Nanobody edits against a bacterial DM2 domain-containing protein

A tryptophan on one of the target's helices is the most distinctive residue of this site, offering a broad ring among methionine, phenylalanine and several charged side chains. The target is a bacterial DM2 domain-containing protein, and the binder is a 122-residue nanobody. The structures here are all modeled, so read every effect on binding as a prediction rather than a measurement.

Target sequence: MAKSTNALQQPMNLSPELSAVTGKSTMTRAEVVSAMWDYIKKHDLQNPENKREIMSDGLLKPVFGKDKVTMFEMNKLISPHMTKA

Starting nanobody: QVQLVESGGGLVQPGGSLRLSCAASGRGSSWSPLKTMAWFRQAPGQGLEAVATIISRKGEPYYADSVKGRFTISRDNSKNTLYLQMNSLRAEDTAVYYCAASEGENFRSLYWGQGTLVTVSS

Modelled complex:
């Protein structure tokens, strides 16, 4: 569990698209990062030939807007889907 | 369980260097449980950005394009410590830097540090 009192612990409202992936409508930024990776591993969405690449499925495509993203691009692409609660 | 504490932040001029450290401790505090370690950052008014990661204890480092060639991530498994050497710093590197770690070879169930502020300003 992440430590309290920093910017990562501020609640964020999630877009409908991001909520469909994480399963919740309000989460902290730290929780979203962990939830995204939980989803990616559960659905086996890392490219086996290049584990830096994440393959979009039906729920990730509306969030990423792309068929493949790097783990670094992913964090940039989810930011617009969060607004301060 | 695991506690991550960052240090090494401060004020530095453009073109300067800083070295960040992240010490892991807590119950089961040997470095064995932590396979993935990473640095994230959040600039004022911006979202959280992944900066650099080592996905396994012996894995190769990976970097965001914005820092390639300037930053070097490393870990000292004997001290259970993660480092980020930041060279050729630019104003856009100004951010709170967070250490993150996972017991798996993935980013699931991340432990997070409290952050250390790096300000790059003339």
């Amino acid at each position: 569990m992440a430590k309290s009192t920093n910017a990562l612990q501020q609640p964020m409202n999630l877009s409908p698209e991001l909520s469909a992936v994480t399963g919740k409508s309000t989460m902290t930024r730290a929780e979203v990062v962990s939830a995204m990776w939980d989803y990616i591993k559960k659905h086996d969405l890392q490219n086996p030939e290049n584990k830096r690449e994440i393959m979009s499925d039906g729920l990730l495509k509306p969030v990423f807007g792309k068929d493949k993203v790097t783990m670094f691009e992913m964090n940039k692409l989810i930011s617009p889907h969060m607004t301060k609660a | 369980q695991v506690q991550l504490v960052e240090s090494g932040g401060g004020l530095v001029q453009p073109g300067g260097s800083l070295r960040l450290s992240c010490a892991a401790s807590g119950r089961g505090s040997s470095w064995s449980p932590l396979k993935t370690m990473a640095w994230f950052r959040q600039a004022p008014g911006q979202g959280l950005e992944a900066v650099a990661t080592i996905i396994s204890r012996k894995g190769e480092p990976y970097y965001a394009d914005s820092v390639k060639g300037r930053f070097t991530i490393s870990r000292d498994n004997s001290k259970n410590t993660l480092y980020l050497q930041m060279n050729s710093l630019r104003a856009e590197d100004t951010a709170v830097y967070y250490c993150a770690a996972s017991e798996g070879e993935n980013f699931r169930s991340l432990y997070w540090g409290q952050g250390t502020l790096v300000t790059v300003s003339s």

Numbering is sequential along each chain and follows no antibody scheme. At the start, the binder's CDR3 places Phe107 against target Trp37 and Met71, while its Arg108 lies against target Trp37 and Lys41 and forms a salt bridge with Asp38. In CDR2, Tyr62 meets target Arg52 and Phe72. The framework covers target Leu8, Arg29, Ala30, Val33 and Phe72. Each candidate edits the running best, which is initially the starting nanobody.

Ile55Phe/Asn106Gln/Phe107His is predicted to diminish binding. Ile55 in CDR2 originally grazes target Met71, and Asn106 in CDR3 grazes target Lys41. Histidine is smaller and more polar than phenylalanine, so it may suit target Trp37 and Met71 less well. The candidate cannot be placed reliably on the target, however, leaving its new contacts unknown.

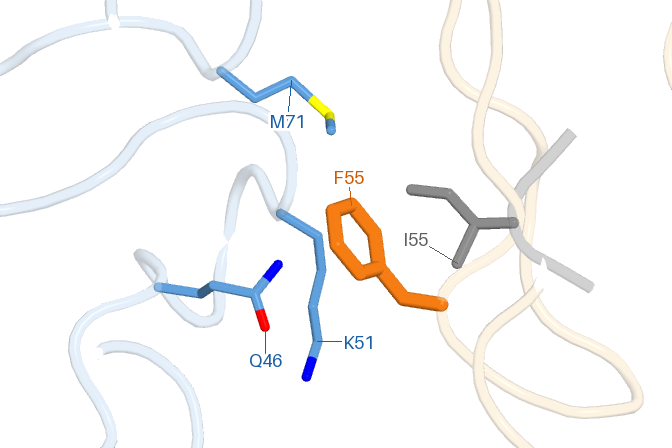
Ile55Phe is shown with the old side chain in gray, the new one in orange, and target Gln46, Lys51 and Met71 in blue. Dashes in these pictures mark polar contacts in a single prediction; some don't hold up in repeat predictions, and the text doesn't count them.

Ile55Leu/Ser109Phe/Leu110Lys leaves predicted binding about the same. The new phenylalanine in CDR3 only brushes target Val33 and Ser34, while positions 55 and 110 give up their faint contacts. Binder Arg108 also stops resting against target Trp37 and Lys41. The edited positions seem peripheral in this design, and the edits are not kept.

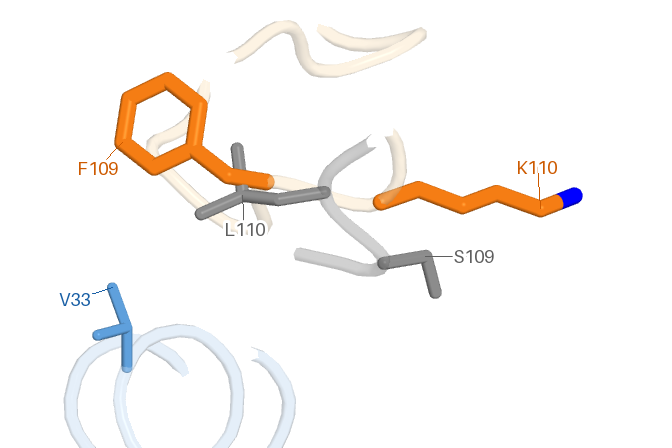
Ser109Phe and Leu110Lys appear near target Val33, with the old binder laid onto the new pose.

With Lys35Gly/Asn106Gly/Phe107Pro/Arg108Ser, binding is predicted to diminish. Lys35 in CDR1 has no stable contact to lose, but the CDR3 edits remove both the ring against target Trp37 and the charge paired with target Asp38. Those losses are plausible causes, though there is no dependable model of the new complex.

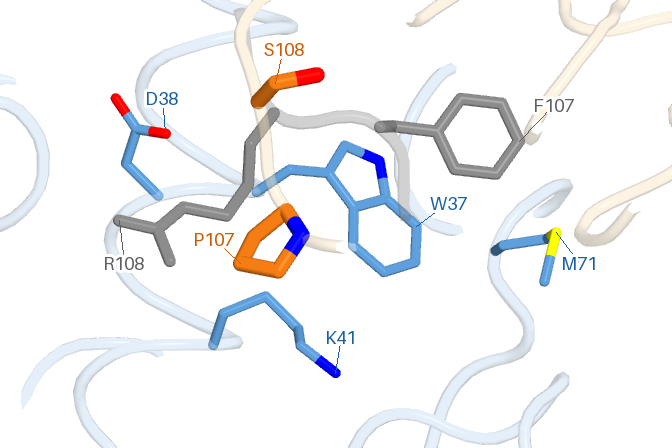
Arg108Ser and Phe107Pro are overlaid on the earlier pose beside target Trp37, Asp38, Lys41 and Met71.

Ile55Asp/Phe107Trp/Leu110Ile/Tyr111Phe is also predicted to diminish binding, and its placement is uncertain. Of the replaced residues, only Phe107 makes substantial contact. Tryptophan keeps that position aromatic but may be too bulky beside target Trp37 and Met71. The new charge at binder position 55 could matter too.

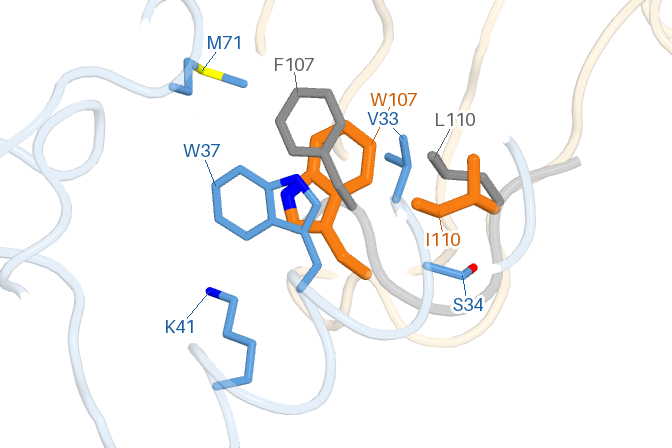
Phe107Trp and Leu110Ile are shown with target Val33, Ser34, Trp37 and Met71.

For Tyr62Trp/Phe107Leu/Leu110Phe, the prediction is diminished binding. The edits enlarge the ring facing target Arg52 and Phe72, swap the flat ring at target Trp37 for a branched side chain, and add bulk near target Val33. Hydrophobic character alone may not be enough, although no trustworthy pose shows where the fit suffers.

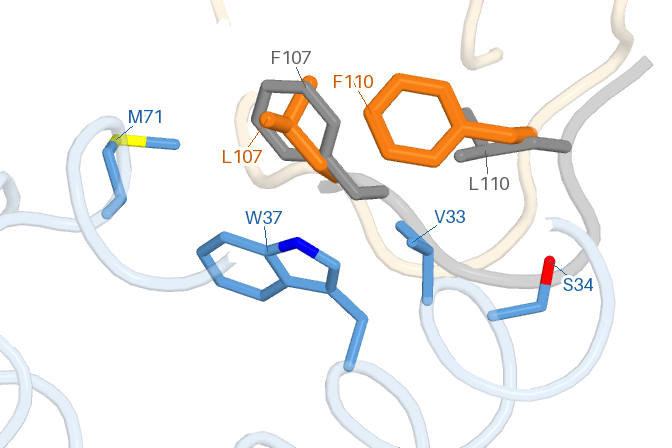
Phe107Leu and Leu110Phe are drawn beside target Val33, Ser34, Trp37 and Met71.

Ile55Val/Arg108Lys/Leu110Pro makes little difference to predicted binding. Lysine preserves the salt bridge to target Asp38 but lacks arginine's contacts with Trp37 and Lys41, while Val55 and Pro110 make little or no contact. Meanwhile, binder Asn106 reaches target Trp37, and binder Ser109 gains a backbone hydrogen bond to target Ser34. Gains and losses may cancel, and the starting nanobody remains the running best.

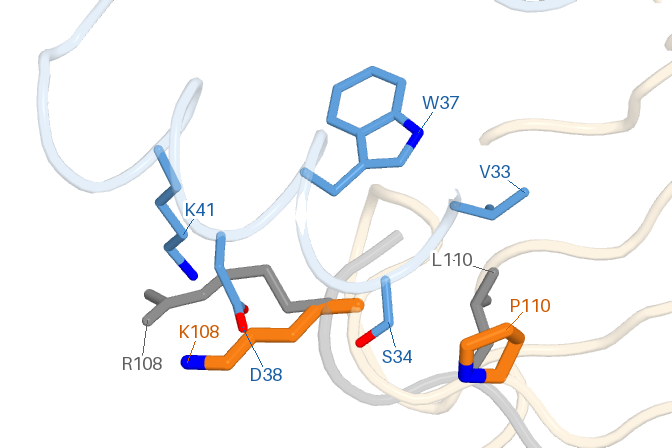
Arg108Lys and Leu110Pro appear with target Ser34, Trp37, Asp38 and Lys41.

Asn106Gly/Phe107Pro/Ser109Gly is predicted to diminish binding, with no clear bound arrangement. Binder Arg108 is retained, so its charge apparently cannot compensate. Losing the ring against target Trp37 and Met71 may be responsible, as may a change in loop shape, since glycine loosens a backbone and proline constrains it.

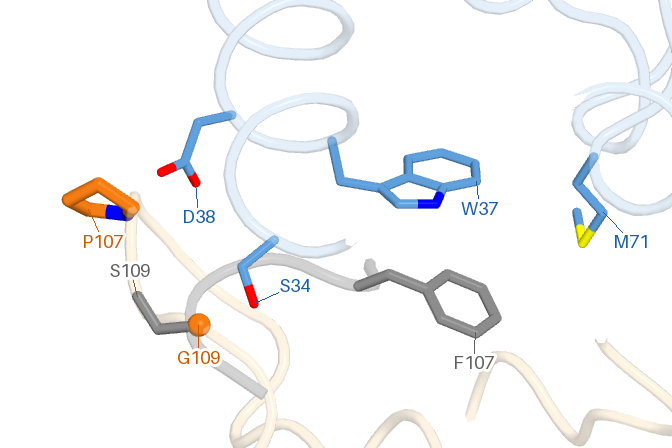
Phe107Pro and Ser109Gly are overlaid on the earlier pose near target Ser34, Trp37, Asp38 and Met71.

Tyr62Arg/Gly104Ala/Glu105Asp/Arg108Tyr is predicted to boost binding and becomes the running best. Tyr108 gives up the salt bridge but lies against target Asp38 and Lys41, and Asp105 just reaches target Lys51, where glutamate had no lasting contact. Ala104 makes no steady contact, though it could stiffen CDR3. Arg62 still meets target Arg52 and Phe72, at the price of bringing two positive charges together. These contacts do not single out a cause, and all four edits carry forward.

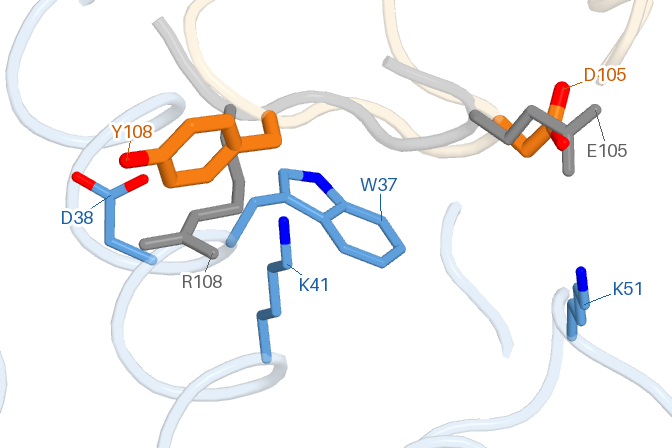
Arg108Tyr and Glu105Asp are shown with target Trp37, Asp38, Lys41 and Lys51.

After Ile55Glu/Arg62Tyr/Tyr108Ser, predicted binding is essentially unchanged. Position 55 trades contact with target Arg52 for a salt bridge to Lys51, and Tyr62 removes the like-charge pairing. Ser108 hydrogen-bonds to target Asp38 but loses tyrosine's contact with Lys41. Better charge matching may offset the lost ring surface. The running best stays as it is.

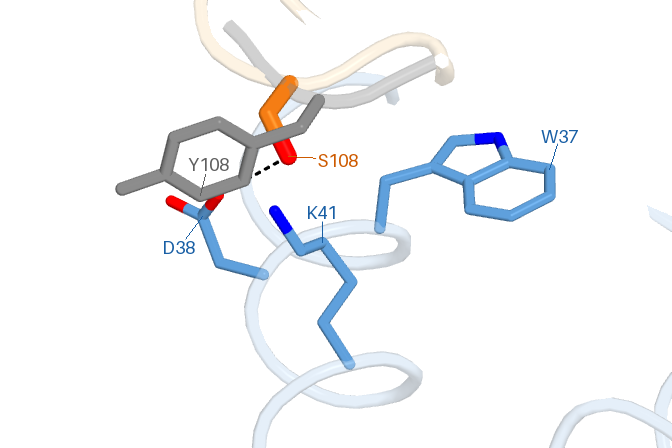
Tyr108Ser is drawn beside target Trp37, Asp38 and Lys41.

Thr53Ile/Asn106Thr/Leu110His is expected to diminish binding. Thr53 in CDR2 touches both target Met71 and Phe72, whereas isoleucine keeps only Met71. Thr106 remains marginal, and His110 loses a light touch on target Val33 and Ser34. Binder Tyr108 also leaves target Lys41, and these losses seem to outweigh a new backbone hydrogen bond from binder Ser109 to target Ser34.

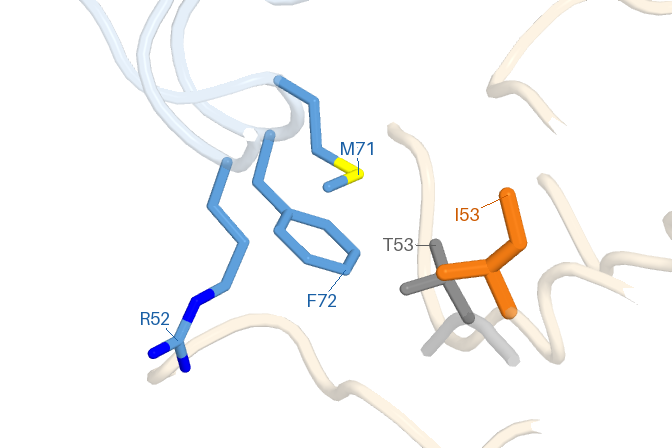
Thr53Ile appears with target Arg52, Met71 and Phe72.

Pro33Ser/Arg62Tyr/Asn106Asp is predicted to boost binding greatly, and all three edits enter the running best. Where Asn106 only skimmed target Lys41 and Gln46, aspartate forms a salt bridge with the first and a hydrogen bond with the second, and also nestles against target Trp37 and Met71. It is nearly the same size as asparagine, so it offers the lysine an opposite charge without added bulk.

In the same candidate, Tyr62 rests on target Phe72 and removes the positive charge beside Arg52, while Ser33 in CDR1 makes no stable contact. Binder Phe107 now reaches target Phe72 as framework Ala50 and Ala64 leave it. Asp106 is an attractive explanation, especially as restoring Tyr62 earlier, in other company, brought no net gain, but no candidate isolates it.

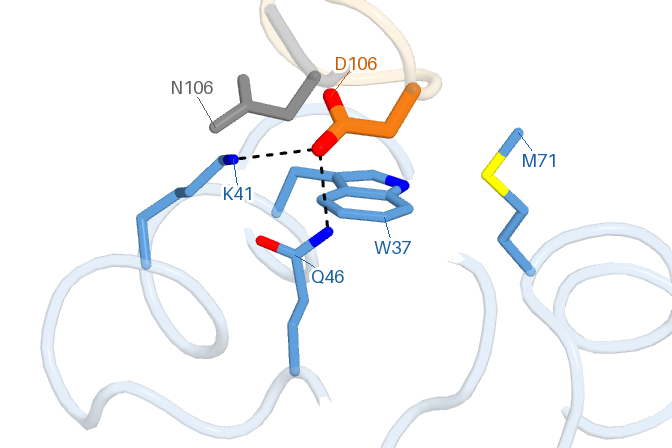
Asn106Asp is shown among target Trp37, Lys41, Gln46 and Met71.

Asp106Gly/Phe107Pro/Tyr108Ser is predicted to diminish binding sharply. All three original side chains touch target Trp37 in the running best, so the edits probably strip away its cover along with the salt bridge to target Lys41. The new complex is too uncertain to confirm this.

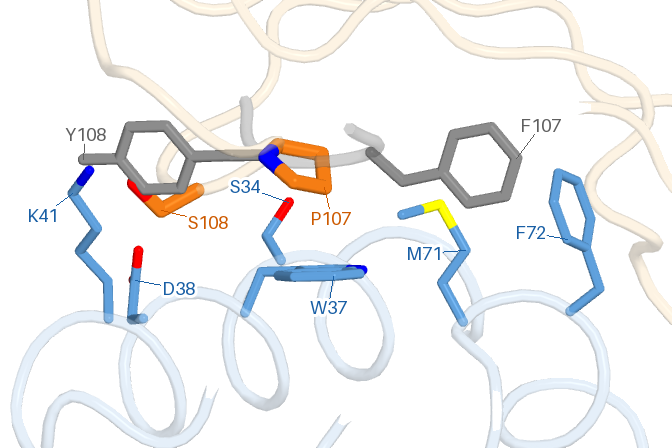
Tyr108Ser and Phe107Pro are drawn with target Trp37, Lys41, Met71 and Phe72.

With Leu34Phe/Asp106Gly/Phe107Pro/Tyr108Ser, predicted binding is again greatly diminished, and no reliable pose emerges. Leu34 in CDR1 has no steady contact with the target, and a larger residue there evidently does not make up for the missing CDR3 acid and rings.

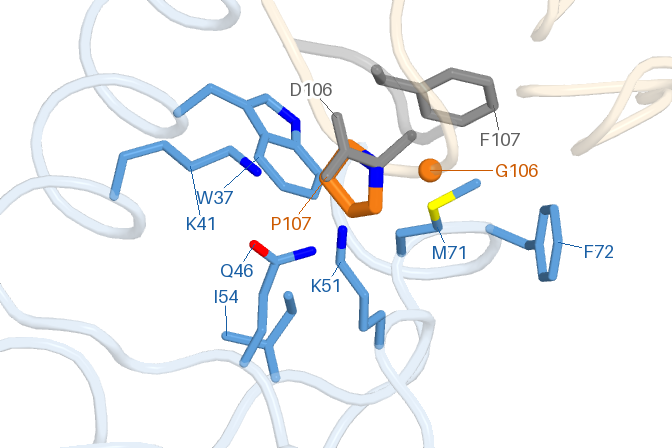
Phe107Pro and Asp106Gly are overlaid on the earlier pose beside target Trp37, Lys41, Gln46, Met71 and Phe72.

Tyr62Ile/Asp106Val/Phe107Ile is expected to diminish binding severely. Valine cannot reproduce aspartate's polar bonds to target Lys41 and Gln46, and the isoleucines replace two rings that meet target Phe72. Branched aliphatic side chains may fit this surface poorly, although their contacts cannot be assigned.

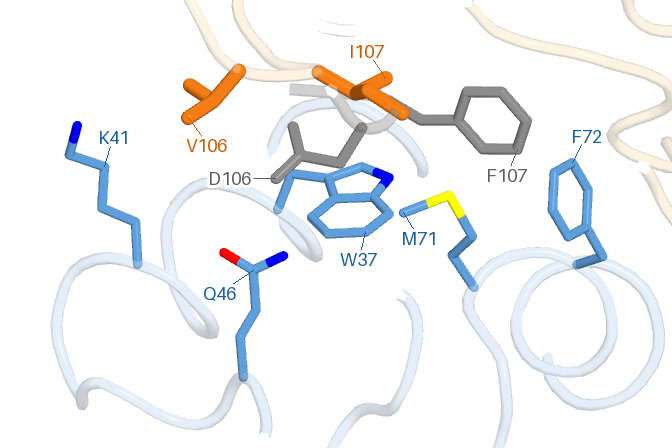
Phe107Ile and Asp106Val appear with target Trp37, Lys41, Gln46, Met71 and Phe72.

For Thr53Ser/Tyr62Arg/Phe107Leu/Leu110Gly, the prediction is much diminished binding. Three residues touching target Phe72 change at once, and glycine may loosen CDR3 near target Val33. Without a credible pose the cause stays open, but keeping binder Asp106 is not sufficient here.

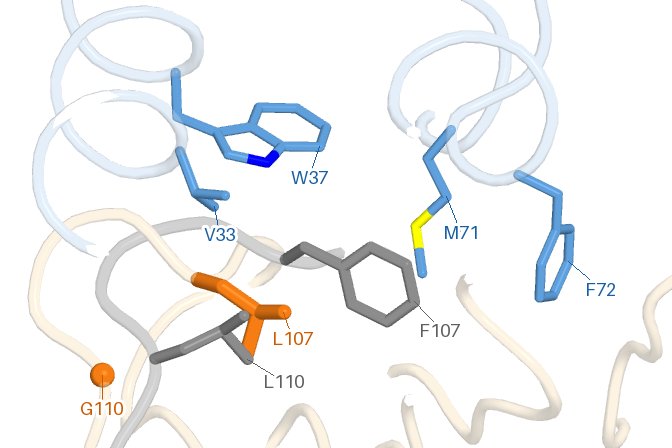
Phe107Leu and Leu110Gly are shown near target Val33, Trp37, Met71 and Phe72.

Ile55Val/Tyr62Leu/Tyr108Phe is predicted to diminish binding by a wide margin. Val55 loses isoleucine's contacts with target Arg52 and Met71, which Leu62 now touches along with Phe72. Phe108 sits against target Asp38 instead of Trp37 and Lys41. Unedited binder residues change too: Asp106 loses target Trp37 and its hydrogen bond to Gln46, and Tyr98 loses its hydrogen bond to the backbone of target Ala7. Chemically modest edits thus appear able, together, to shift the wider interface.

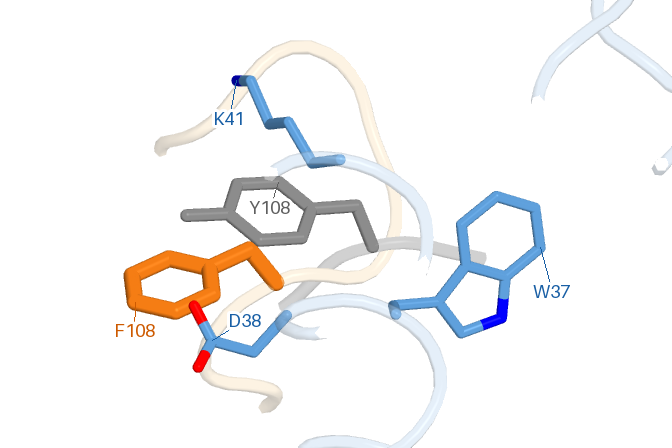
Tyr108Phe is drawn with target Trp37, Asp38 and Lys41.

Ile55Glu/Asp105Glu/Phe107Pro/Tyr108Ser strongly diminishes predicted binding. Pro107 still touches target Trp37 but misses Met71 and Phe72, and Ser108 makes only glancing contacts. Glu55 loses target Arg52 and Met71. Glu105 lacks the salt bridge that Asp105 makes to target Lys51 in the running best, despite having the same charge, which could reflect either its extra length or a displaced loop.

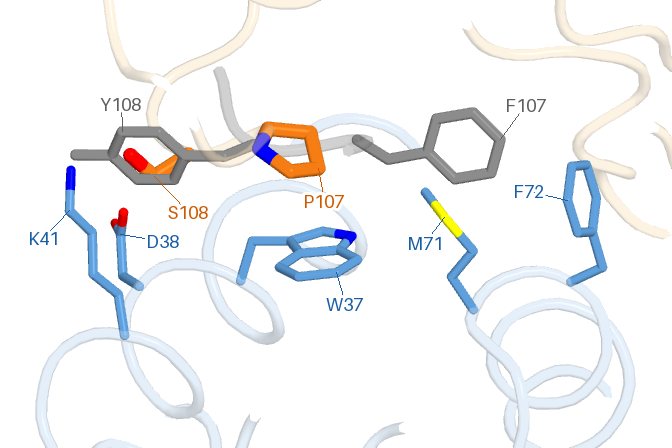
Phe107Pro and Tyr108Ser appear beside target Trp37, Asp38, Lys41, Met71 and Phe72.

With Ile55Leu/Asp106Glu/Phe107Ser, binding is predicted to diminish steeply. Glutamate may be too long for aspartate's place by target Lys41 and Gln46, serine offers little surface to target Trp37, and leucine reshapes the side chain facing target Arg52. These are inferences from the old contacts, since the candidate has no well-defined placement.

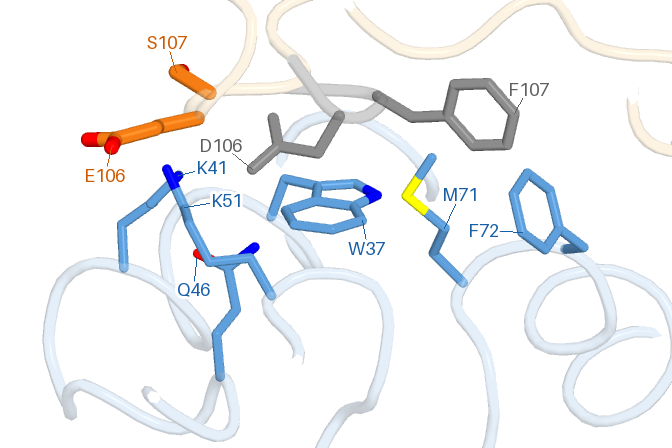
Asp106Glu and Phe107Ser are overlaid on the earlier pose with target Trp37, Lys41, Gln46, Met71 and Phe72.

Asp105Glu/Asp106Gly/Phe107Pro/Tyr108Ser is predicted to diminish binding greatly and gives no convincing complex. It rewrites the CDR3 stretch that pairs with target Lys51 and Lys41 and covers Trp37. Retaining a negative charge at binder position 105 apparently cannot offset the other losses.

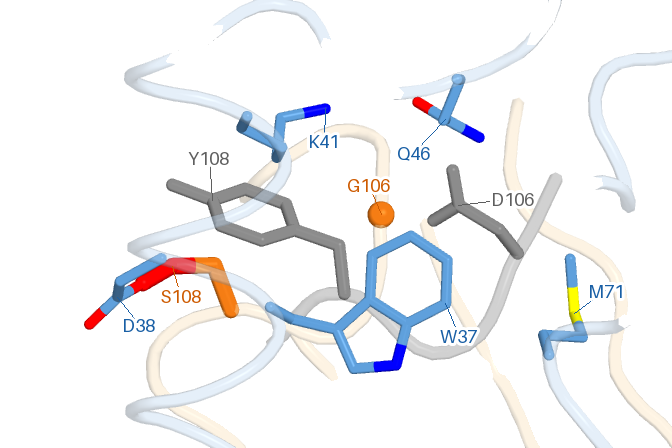
Tyr108Ser and Asp106Gly are shown with target Trp37, Asp38, Lys41, Gln46 and Met71.

The best design overall carries Pro33Ser/Gly104Ala/Glu105Asp/Asn106Asp/Arg108Tyr relative to the start, with position 62 back at its original tyrosine. Together these edits are predicted to boost binding greatly, and the interface is modeled with confidence.

Final sequence: QVQLVESGGGLVQPGGSLRLSCAASGRGSSWSSLKTMAWFRQAPGQGLEAVATIISRKGEPYYADSVKGRFTISRDNSKNTLYLQMNSLRAEDTAVYYCAASEADDFYSLYWGQGTLVTVSS

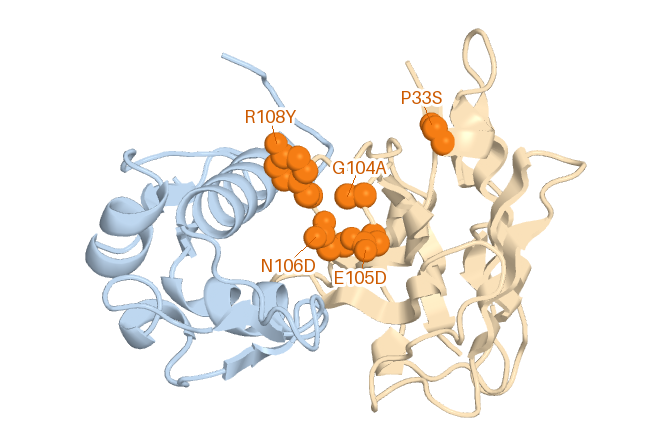
The whole final complex shows the target in pale blue and the binder in pale orange, with side chains that differ from the start as orange spheres.

Against this target, the predictions favor a CDR3 with two short acids followed by two aromatic rings. Binder Asp105 pairs with target Lys51, and binder Asp106 with target Lys41 and Gln46. The binder's Phe107 spans target Trp37, Met71 and Phe72, while its Tyr108 covers target Trp37 and Lys41. Position 108 allows some variety, since lysine and serine each appeared in a candidate with unchanged predicted binding before Asp106 arrived.

Around that core, the predictions favor Thr53 and an aromatic Tyr62 against target Phe72, with a hydrophobic Ile55 against target Arg52 and Met71. The unedited framework supplies Leu48, Tyr98 and Trp112 around target Leu8, plus hydrogen bonds to target Asn6, Ala7 and Arg29. The main things to avoid are replacing binder Phe107 or Asp106 and putting glycine and proline into that stretch. Every candidate that does so has diminished predicted binding, although each also carries other edits.